Researcher: How does an antibody grip a surface where exposed hydrophobic side chains lie among charged groups and open stretches of backbone? Covering the greasy parts also strips water from their polar neighbours, which then need new partners. That is the problem posed by this site on a PUA domain-containing protein from Thermoplasmata.

The target sequence is: MFKKLKEDDLICRFVIDGNDNKIGESIALDGDILIVKSKNKFLGIPLKHVEDVGKALKVKGLINYDKAEEMGKEWYRRNGGLQVGDSG

The starting antibody Fv is: VH: QVQLVQSGAEVKKPGASVKVSCKASGYTFTDYFMNWVRQAPRQGLEWMGMISAGSGSTRYAQKFKDRVTMTRDTSTSTVYMELSSLRSEDTAVYYCARGTSIHGPREGLDYWGQGTLVTVSS VL: DIVMTQTPLSLSVTPGQPASISCRSSESLEDPDGETYLYWYLHKPGQPPQLLIYLVSNRASGVPDRFSGSGSGTDFTLKISRVEAEDVGVYYCMQQFDRPLTFGGGTKVEIK

Folding the sequences together gives this model.
């Protein structure tokens, strides 16, 4: 049975795509946008596309990575510390 | 150098609340989660929850969810943990511990504060 | 919750001799990419816990190479090739695969 998502159940979760490939890990919630760390970039994924499948959060449907990355960069600009400005 | 400095020991009565602070230095505070872990006398380590220093997003262990609140102040690089409705079994040393970076992999709880003893007794 | 079980509960070791500590998890700690989220800590009296090993086998900064970690699936081992006096304390395994983060019950290491 599909369960309603709760905010404090959404942070520090593994995030997978529809083929069960790992996208990254959730690190924050910005309104109804899940912020996912993927390698050295951030992705914004609307919660309406997210399902909790137990061991991971699964993104339903096809992911528009260009838009997701744009939303992630916007989030980081508003909220992140840019002390070093590098991948470190 | 990474350093986490916690507030001093507290003595409380049952039913009261306690708020422990953890001031971070030596790294980009907003890039990390901060965790809280406690140890009761002659017991093991127990994770209570975590907060993203950057976003303020929190995740609490179910056991503490109704009684714990974690907050942070980015202007002072300080995290707070408040535990309410204290009981004698909440007597423990409370640690803050730096957790996962928003940039890197899960590297555990790599730096810990010195600990704060909270004693709950009538 | 993932239960972490350590054995033995205590060890008494002659200085310079090896020590081995076992940790078993109630379920796999491996993610879809094969990364395994198992960590080891040392808690010395009067000090906060110290991270020794992350992600099964990687030594944390400043940790001597006499400490090594290994294992897979649900079975993990911390080895100390030659125990020193400063190694005394309680050793904990910890998992960061799923919430809540959980620790083993601890293994007390003493000098004989």
């Amino acid at each position: 049975m599909f369960k309603k998502l709760k905010e404090d159940d959404l942070i520090c979760r593994f995030v997978i795509d529809g083929n069960d490939n790992k996208i990254g890990e959730s690190i924050a919630l910005d309104g109804d946008i899940l912020i996912v760390k993927s390698k050295n970039k951030f992705l914004g994924i609307p919660l309406k596309h997210v399902e909790d499948v137990g061991k991971a959060l699964k993104v339903k449907g096809l992911i528009n990575y260009d838009k997701a990355e744009e939303m992630g960069k916007e989030w980081y600009r508003r909220n992140g510390g840019l002390q070093v400005g590098d991948s470190g | 150098q990474v350093q986490l400095v916690q507030s001093g020991a507290e003595v409380k009565k049952p039913g009261a609340s306690v708020k422990v602070s953890c001031k971070a230095s030596g790294y980009t505070f907003t890039d990390y989660f901060m965790n809280w872990v406690r140890q009761a006398p002659r017991q093991g380590l127990e994770w209570m929850g975590m907060i993203s220093a950057g976003s303020g997003s929190t995740r609490y262990a179910q056991k503490f969810k109704d009684r714990v609140t974690m907050t942070r102040d980015t202007s002072t690089s300080t995290v707070y943990m408040e535990l309410s409705s204290l009981r004698s079994e909440d007597t423990a040393v409370y640690y803050c511990a730096r957790g996962t970076s928003i940039h890197g992999p899960r590297e555990g709880l790599d730096y810990w504060g010195q600990g704060t003893l909270v004693t709950v007794s009538s | 919750d993932i239960v972490m079980t350590q054995t033995p509960l205590s060890l008494s070791v002659t200085p310079g001799q090896p020590a081995s500590i076992s940790c078993r998890s109630s379920e796999s700690l491996e993610d879809p990419d094969g990364e395994t989220y198992l960590y080891w800590y040392l808690h010395k009296p009067g000090q906060p816990p110290q991270l020794l090993i992350y992600l099964v086998s990687n030594r944390a900064s400043g940790v001597p190479d006499r400490f090594s970690g290994s294992g897979s699936g649900t079975d993990f081992t911390l080895k100390i090739s030659r125990v020193e006096a400063e190694d005394v304390g309680v050793y904990y395994c910890m998992q960061q695969f799923d919430r809540p983060l959980t620790f083993g019950g601890g293994t007390k290491v003493e000098i004989k």

Modeller: Every structure and outcome here is a computed prediction, and none rests on a binding measurement. Antibody residues carry HC for heavy chain or LC for light chain, and unprefixed residues belong to the target. Numbering runs sequentially along each chain.

Researcher: What does HC serine 57 to glutamine do?

Modeller: In the starting design, this CDR-H2 serine only grazes the target's Ile11, Ala28 and Leu29. The mutation is predicted to be advantageous, and the mutant becomes the running best. The glutamine lies against Leu29 and hydrogen bonds to its backbone, although HC Arg59 stops packing against Asp9. The longer side chain probably reaches a strand backbone that serine cannot.

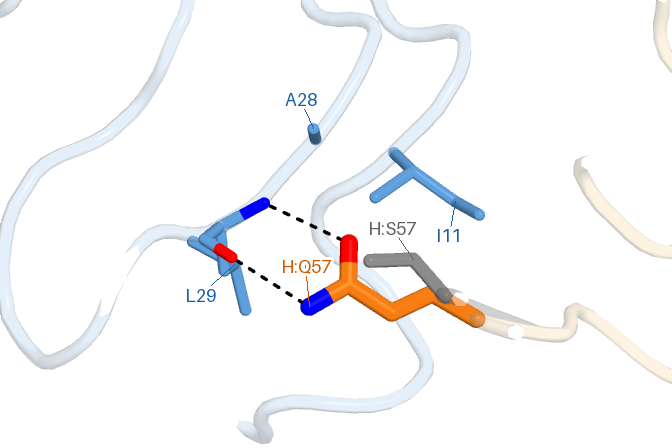
HC serine 57 to glutamine, with the old side chain gray, the new one orange, and target Ile11, Ala28 and Leu29 blue. These views use one predicted model apiece and draw its polar contacts as dashes; only those that persist from model to model count as bonds in the text.

Researcher: And HC serine 55 to valine, in the same loop?

Modeller: That serine has no consistent partner on the target. The mutant is expected to be a stronger binder, so the valine is carried forward. It rests against Asn79, which suggests that a small branched side chain fills space that serine leaves open.

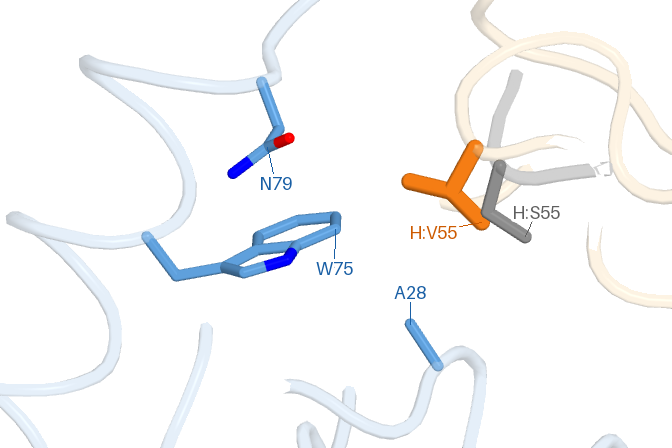
HC serine 55 to valine, shown with target Ala28, Trp75 and Asn79.

Researcher: What about HC histidine 103 to leucine?

Modeller: This CDR-H3 histidine sits against Phe42 and Tyr76. Leucine is predicted to be deleterious, and the histidine stays. Leucine touches the same aromatic residues, so the contacts alone do not explain the loss. A flat ring with polar atoms may suit them better than an aliphatic branch.

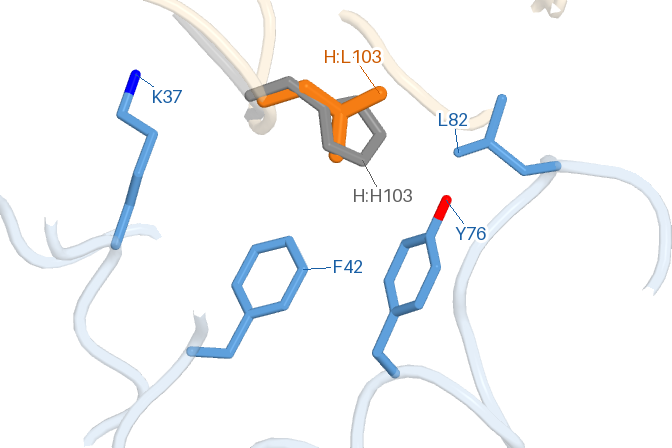
HC histidine 103 to leucine, among target Lys37, Phe42, Tyr76 and Leu82.

Researcher: What happens with HC glutamine 57 to serine, now that the nearby valine is present?

Modeller: The glutamine still packs against Leu29 and bonds to its backbone. Reverting it is predicted to be severely damaging, so it is kept. Serine finds a hydrogen bond to Glu7 and touches Ile11, but the Leu29 contacts go, as does a bond from HC Arg59 to the Ile11 backbone. This supports the idea that reaching Leu29 matters, and that a hydrogen bond elsewhere need not compensate.

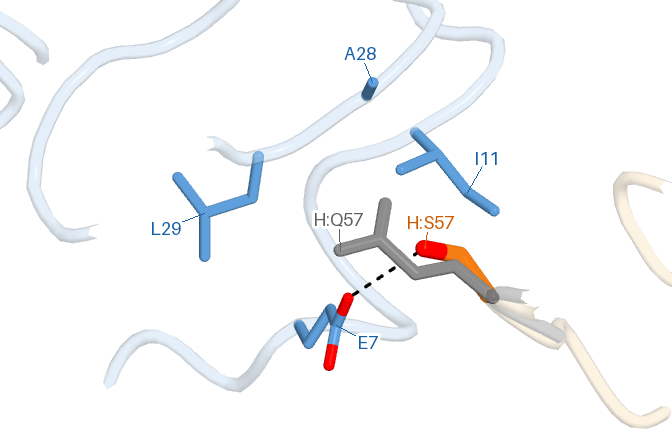
HC glutamine 57 to serine, with target Glu7, Ile11, Ala28 and Leu29.

Researcher: How does LC tyrosine 37 to asparagine fare?

Modeller: The tyrosine, in CDR-L1, leans on Phe14 and hydrogen bonds to Lys22. The mutation is predicted to be tolerated, with no clear gain, and the running best is unchanged. Asparagine hardly reaches Phe14, but LC Pro32 now meets Phe14 and Ile16, and LC Phe97 meets Lys55. Those contacts may offset the missing ring.

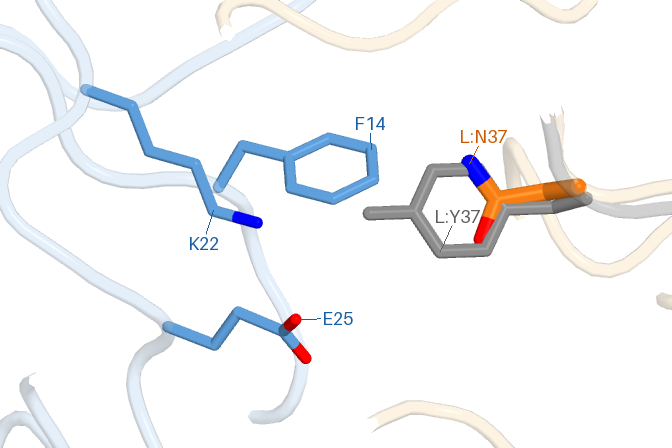
LC tyrosine 37 to asparagine, near target Phe14, Lys22 and Glu25.

Researcher: And LC arginine 99 to histidine?

Modeller: In the starting design, this CDR-L3 arginine bonds to the backbone of Ile11 and Cys12 while lying close to the like-charged Arg13. In the running best it holds no lasting contact. Histidine is predicted to be beneficial and joins the running best. It settles against Cys12, though HC Lys65 now approaches the like-charged Lys6. A compact, mostly neutral ring plausibly fits near Arg13 better than a long cation does.

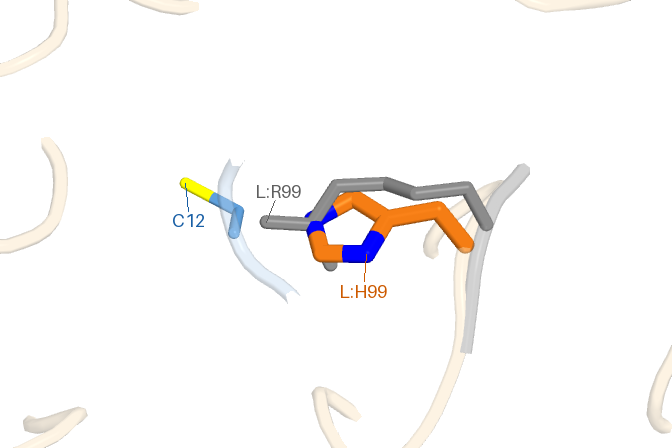
LC arginine 99 to histidine, beside target Cys12.

Researcher: What comes of pairing HC arginine 106 to valine with LC phenylalanine 97 to isoleucine?

Modeller: The arginine, in CDR-H3, forms a salt bridge with Glu25, bonds to the Cys12 backbone and lies along Phe14 and Glu25. The phenylalanine, in CDR-L3, also touches Phe14. This mutant is expected to be a much weaker binder and is set aside. Isoleucine keeps contact with Phe14, but valine only brushes Glu25, and LC Asp31 comes away from Phe14. Losing the arginine's network is the likelier cause, although the two mutations are not tested separately.

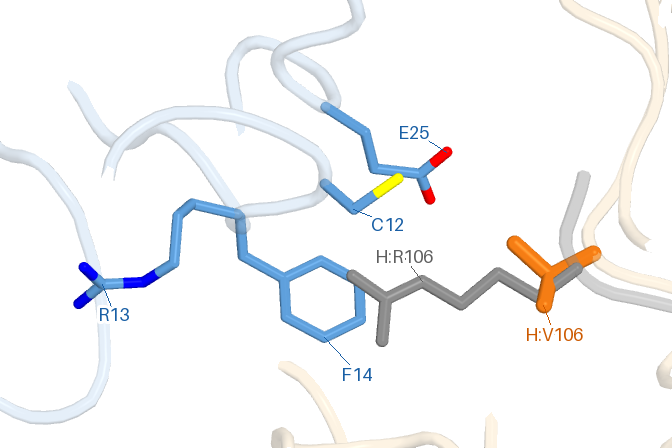
HC arginine 106 to valine, with target Cys12, Arg13, Phe14 and Glu25.

Researcher: What does LC proline 32 to serine change?

Modeller: This CDR-L1 proline rests on Lys22. The mutation is predicted to be neutral and is not carried forward. Serine makes only glancing contact with Asp20 and Lys22. Elsewhere, LC Asp98 gains a salt bridge to Lys55, and HC Lys65 is no longer close to Lys6. Better electrostatics may balance the lost packing.

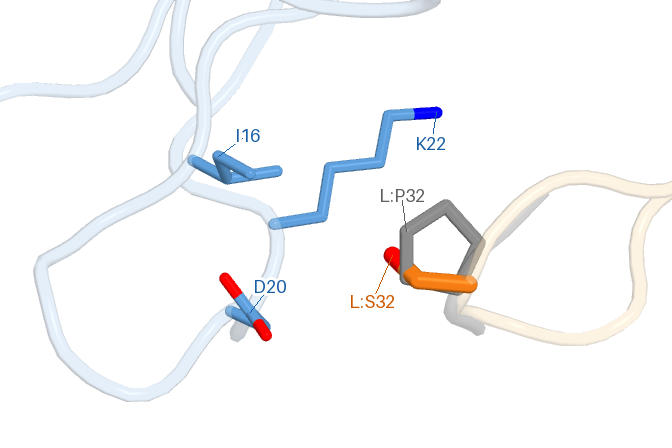
LC proline 32 to serine, near target Ile16, Asp20 and Lys22.

Researcher: How about HC phenylalanine 33 to tyrosine together with HC arginine 106 to lysine?

Modeller: The phenylalanine, in CDR-H1, covers Cys12 and Ile27, while the arginine engages Cys12, Phe14 and Glu25 as before. The pair is predicted to be strongly deleterious, and neither mutation is kept. Lysine preserves the Glu25 salt bridge but loses the Cys12 bond and the Phe14 contact. Tyrosine merely skims Cys12, Ser26 and Ile27. The antibody also shifts on the target: HC Ser101 and HC Gly104 lose their backbone bonds to Lys37, HC His103 gains one, and HC Met50 meets Ile11. Charge alone may not replace arginine's flat guanidinium group, or the added hydroxyl may disturb a hydrophobic patch, or both.

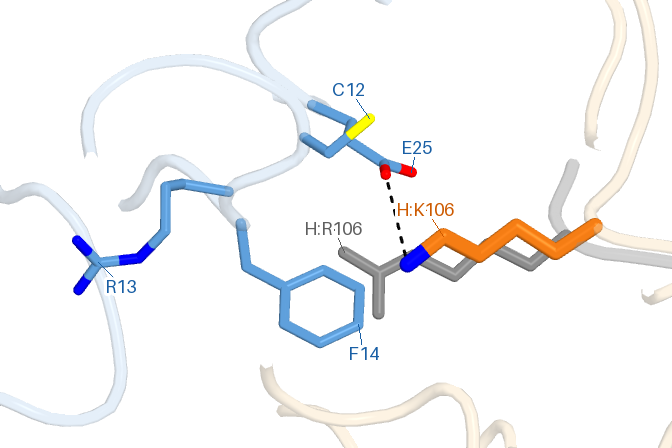
HC arginine 106 to lysine, with target Cys12, Arg13, Phe14 and Glu25.

Researcher: And HC glycine 104 to glutamate?

Modeller: This CDR-H3 glycine bonds to Lys37 through its backbone. The mutant is expected to be a weaker binder, so glycine remains. Glutamate forms no salt bridge with that lysine, nor any other persistent contact. HC Pro105 gains contact with Glu25, but HC Ser101 also loses its bond to Lys37. Glycine probably permits a loop shape that presents the backbone to the lysine.

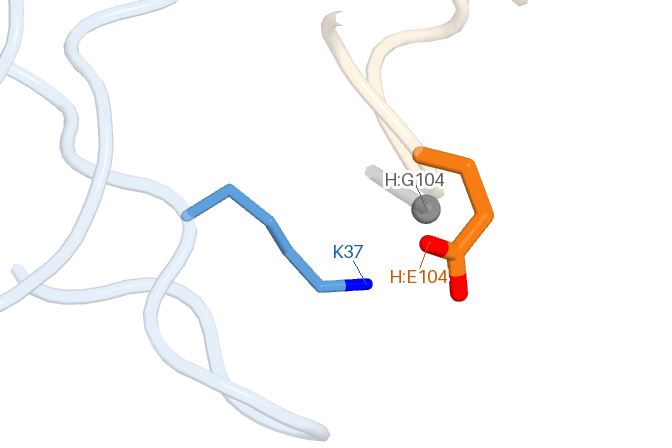
HC glycine 104 to glutamate, beside target Lys37.

Researcher: What about HC aspartate 31 to asparagine with HC glycine 54 to arginine?

Modeller: Neither the aspartate in CDR-H1 nor the glycine in CDR-H2 consistently touches the target. Together the mutations are predicted to be advantageous, and both enter the running best. The asparagine still has no partner, whereas the arginine lies against Trp75 and Asn79 and bonds to the backbone of Asn79 and Gly80. Alongside it, HC Val55 packs against Trp75 and Asn79. HC His103 gains a hydrogen bond to Tyr76, and HC Lys65 is clear of Lys6. The contacts point to the arginine extending the interface over this helix and the following loop, but no mutant isolates its share.

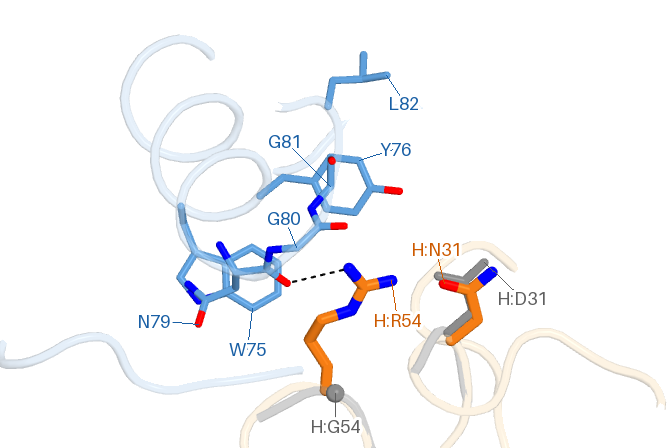
HC glycine 54 to arginine and HC aspartate 31 to asparagine, with target Trp75, Tyr76, Asn79 and Gly80.

Researcher: What follows from HC valine 55 to glycine?

Modeller: The valine now touches both Trp75 and Asn79. Removing its side chain is predicted to be highly damaging, and the running best stands. Glycine makes no lasting contact, and HC Arg54 loses its bond to Gly80. Since valine also outperforms serine, its bulk likely supplies packing and helps steady the neighbouring arginine.

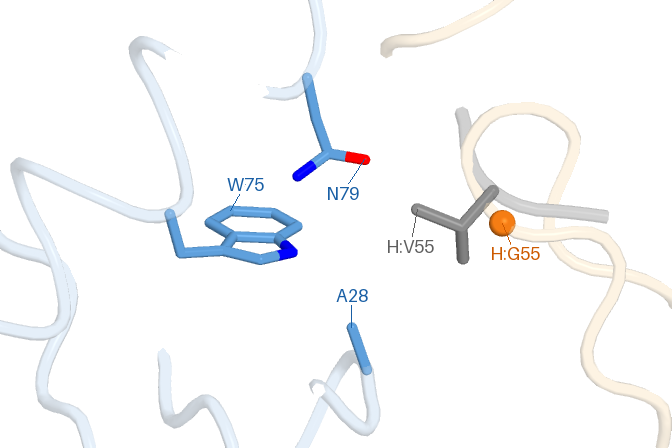
HC valine 55 to glycine, shown with target Ala28, Trp75 and Asn79.

Researcher: And HC isoleucine 102 to valine combined with HC arginine 106 to tryptophan?

Modeller: The CDR-H3 isoleucine nestles against Ile27 and Phe42, and the arginine still links Cys12, Phe14 and Glu25. A far weaker binder is expected, so the mutant is dropped. The prediction cannot place the antibody reliably, which leaves no new contacts to interpret. Tryptophan cannot form the salt bridge and valine offers less hydrophobic surface, so either could contribute.

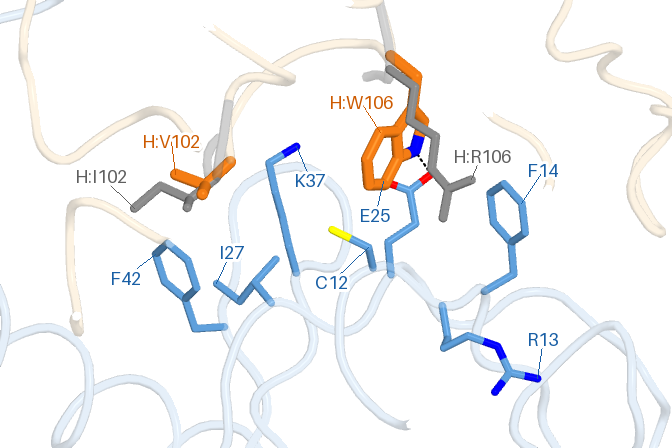
HC arginine 106 to tryptophan and HC isoleucine 102 to valine, with target Cys12, Phe14, Glu25, Ile27 and Phe42.

Researcher: What does LC tyrosine 37 to methionine do?

Modeller: The tyrosine again contacts Phe14 and bonds to Lys22. Methionine is predicted to be neutral, and tyrosine is retained. The Lys22 bond goes, but methionine still touches Phe14, and LC Pro32 picks up Phe14 and Ile16. As with asparagine, neighbouring residues appear able to compensate.

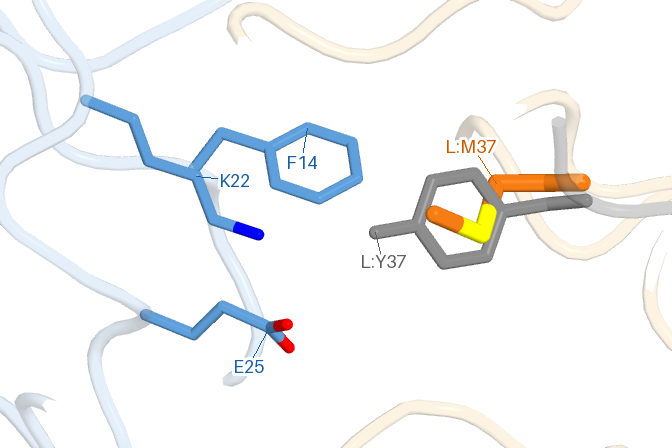
LC tyrosine 37 to methionine, near target Phe14, Lys22 and Glu25.

Researcher: How does HC arginine 54 to phenylalanine compare?

Modeller: The arginine covers Trp75 and Asn79 and bonds to the backbone of Asn79 and Gly80. The swap is predicted to be tolerated, leaving the mutant about level with the running best, which keeps arginine. Phenylalanine gives up the hydrogen bonds but spreads over Trp75, Tyr76, Asn79 and Gly81, while HC Gln57 adds contact with Ala28. Broader packing seems able to stand in for the polar bonds, so a positive charge looks unnecessary here.

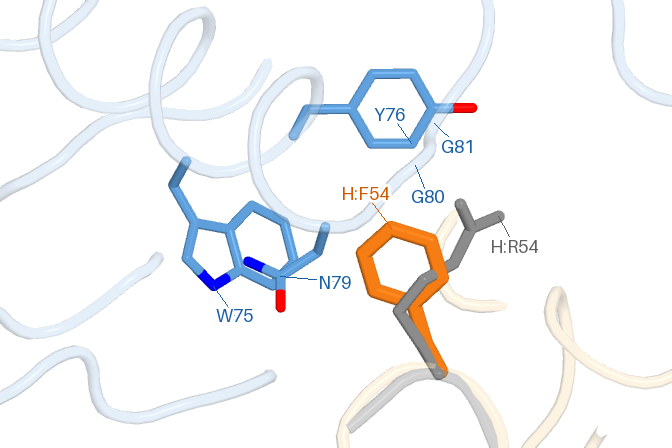
HC arginine 54 to phenylalanine, with target Trp75, Tyr76, Asn79, Gly80 and Gly81.

Researcher: Which design ranks highest overall?

Modeller: It is the one combining HC aspartate 31 to asparagine, HC glycine 54 to arginine, HC serine 55 to valine, HC serine 57 to glutamine and LC arginine 99 to histidine. It is expected to be a much stronger binder than the starting design, and its interface is predicted with confidence.

Its sequence is: VH: QVQLVQSGAEVKKPGASVKVSCKASGYTFTNYFMNWVRQAPRQGLEWMGMISARVGQTRYAQKFKDRVTMTRDTSTSTVYMELSSLRSEDTAVYYCARGTSIHGPREGLDYWGQGTLVTVSS VL: DIVMTQTPLSLSVTPGQPASISCRSSESLEDPDGETYLYWYLHKPGQPPQLLIYLVSNRASGVPDRFSGSGSGTDFTLKISRVEAEDVGVYYCMQQFDHPLTFGGGTKVEIK

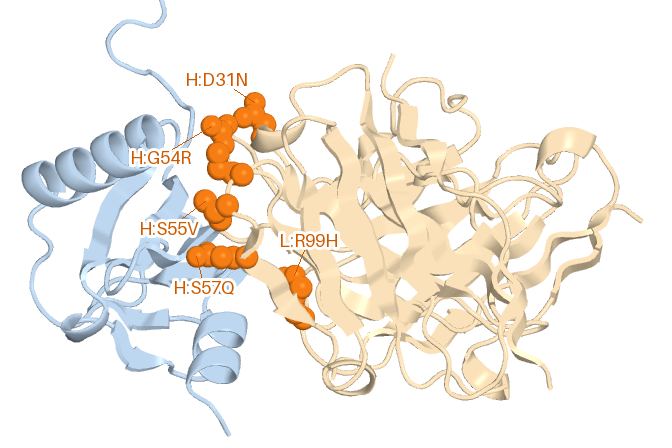
The whole final complex, with the target pale blue, the antibody pale orange and side chains that differ from the start as orange spheres.

Researcher: So what does this target want from a binder?

Modeller: The predictions favor a CDR-H2 that reaches both the Leu29 strand and the region around Trp75 and Asn79. That means glutamine at HC position 57 to meet the backbone, a compact hydrophobic residue such as valine at HC position 55, and a large side chain, arginine or phenylalanine, at HC position 54.

In CDR-H3, they favor HC His103 against Phe42 and Tyr76, and HC Gly104 offering its backbone to Lys37. HC Arg106 joins Glu25, Phe14 and the Cys12 backbone, and every mutant replacing it ranks far lower, though each carries a second mutation. HC Phe33 and HC Ile102 cover the hydrophobic patch around Ile27, but their individual importance is untested.

On the light chain, histidine is preferred to arginine at LC position 99, near Cys12 and Arg13, while LC positions 32 and 37 accept the substitutions tried. The predictions argue against shrinking HC Val55 or HC Gln57, trading the HC His103 ring for leucine, or putting glutamate at HC position 104, where the backbone already serves the target's lysine.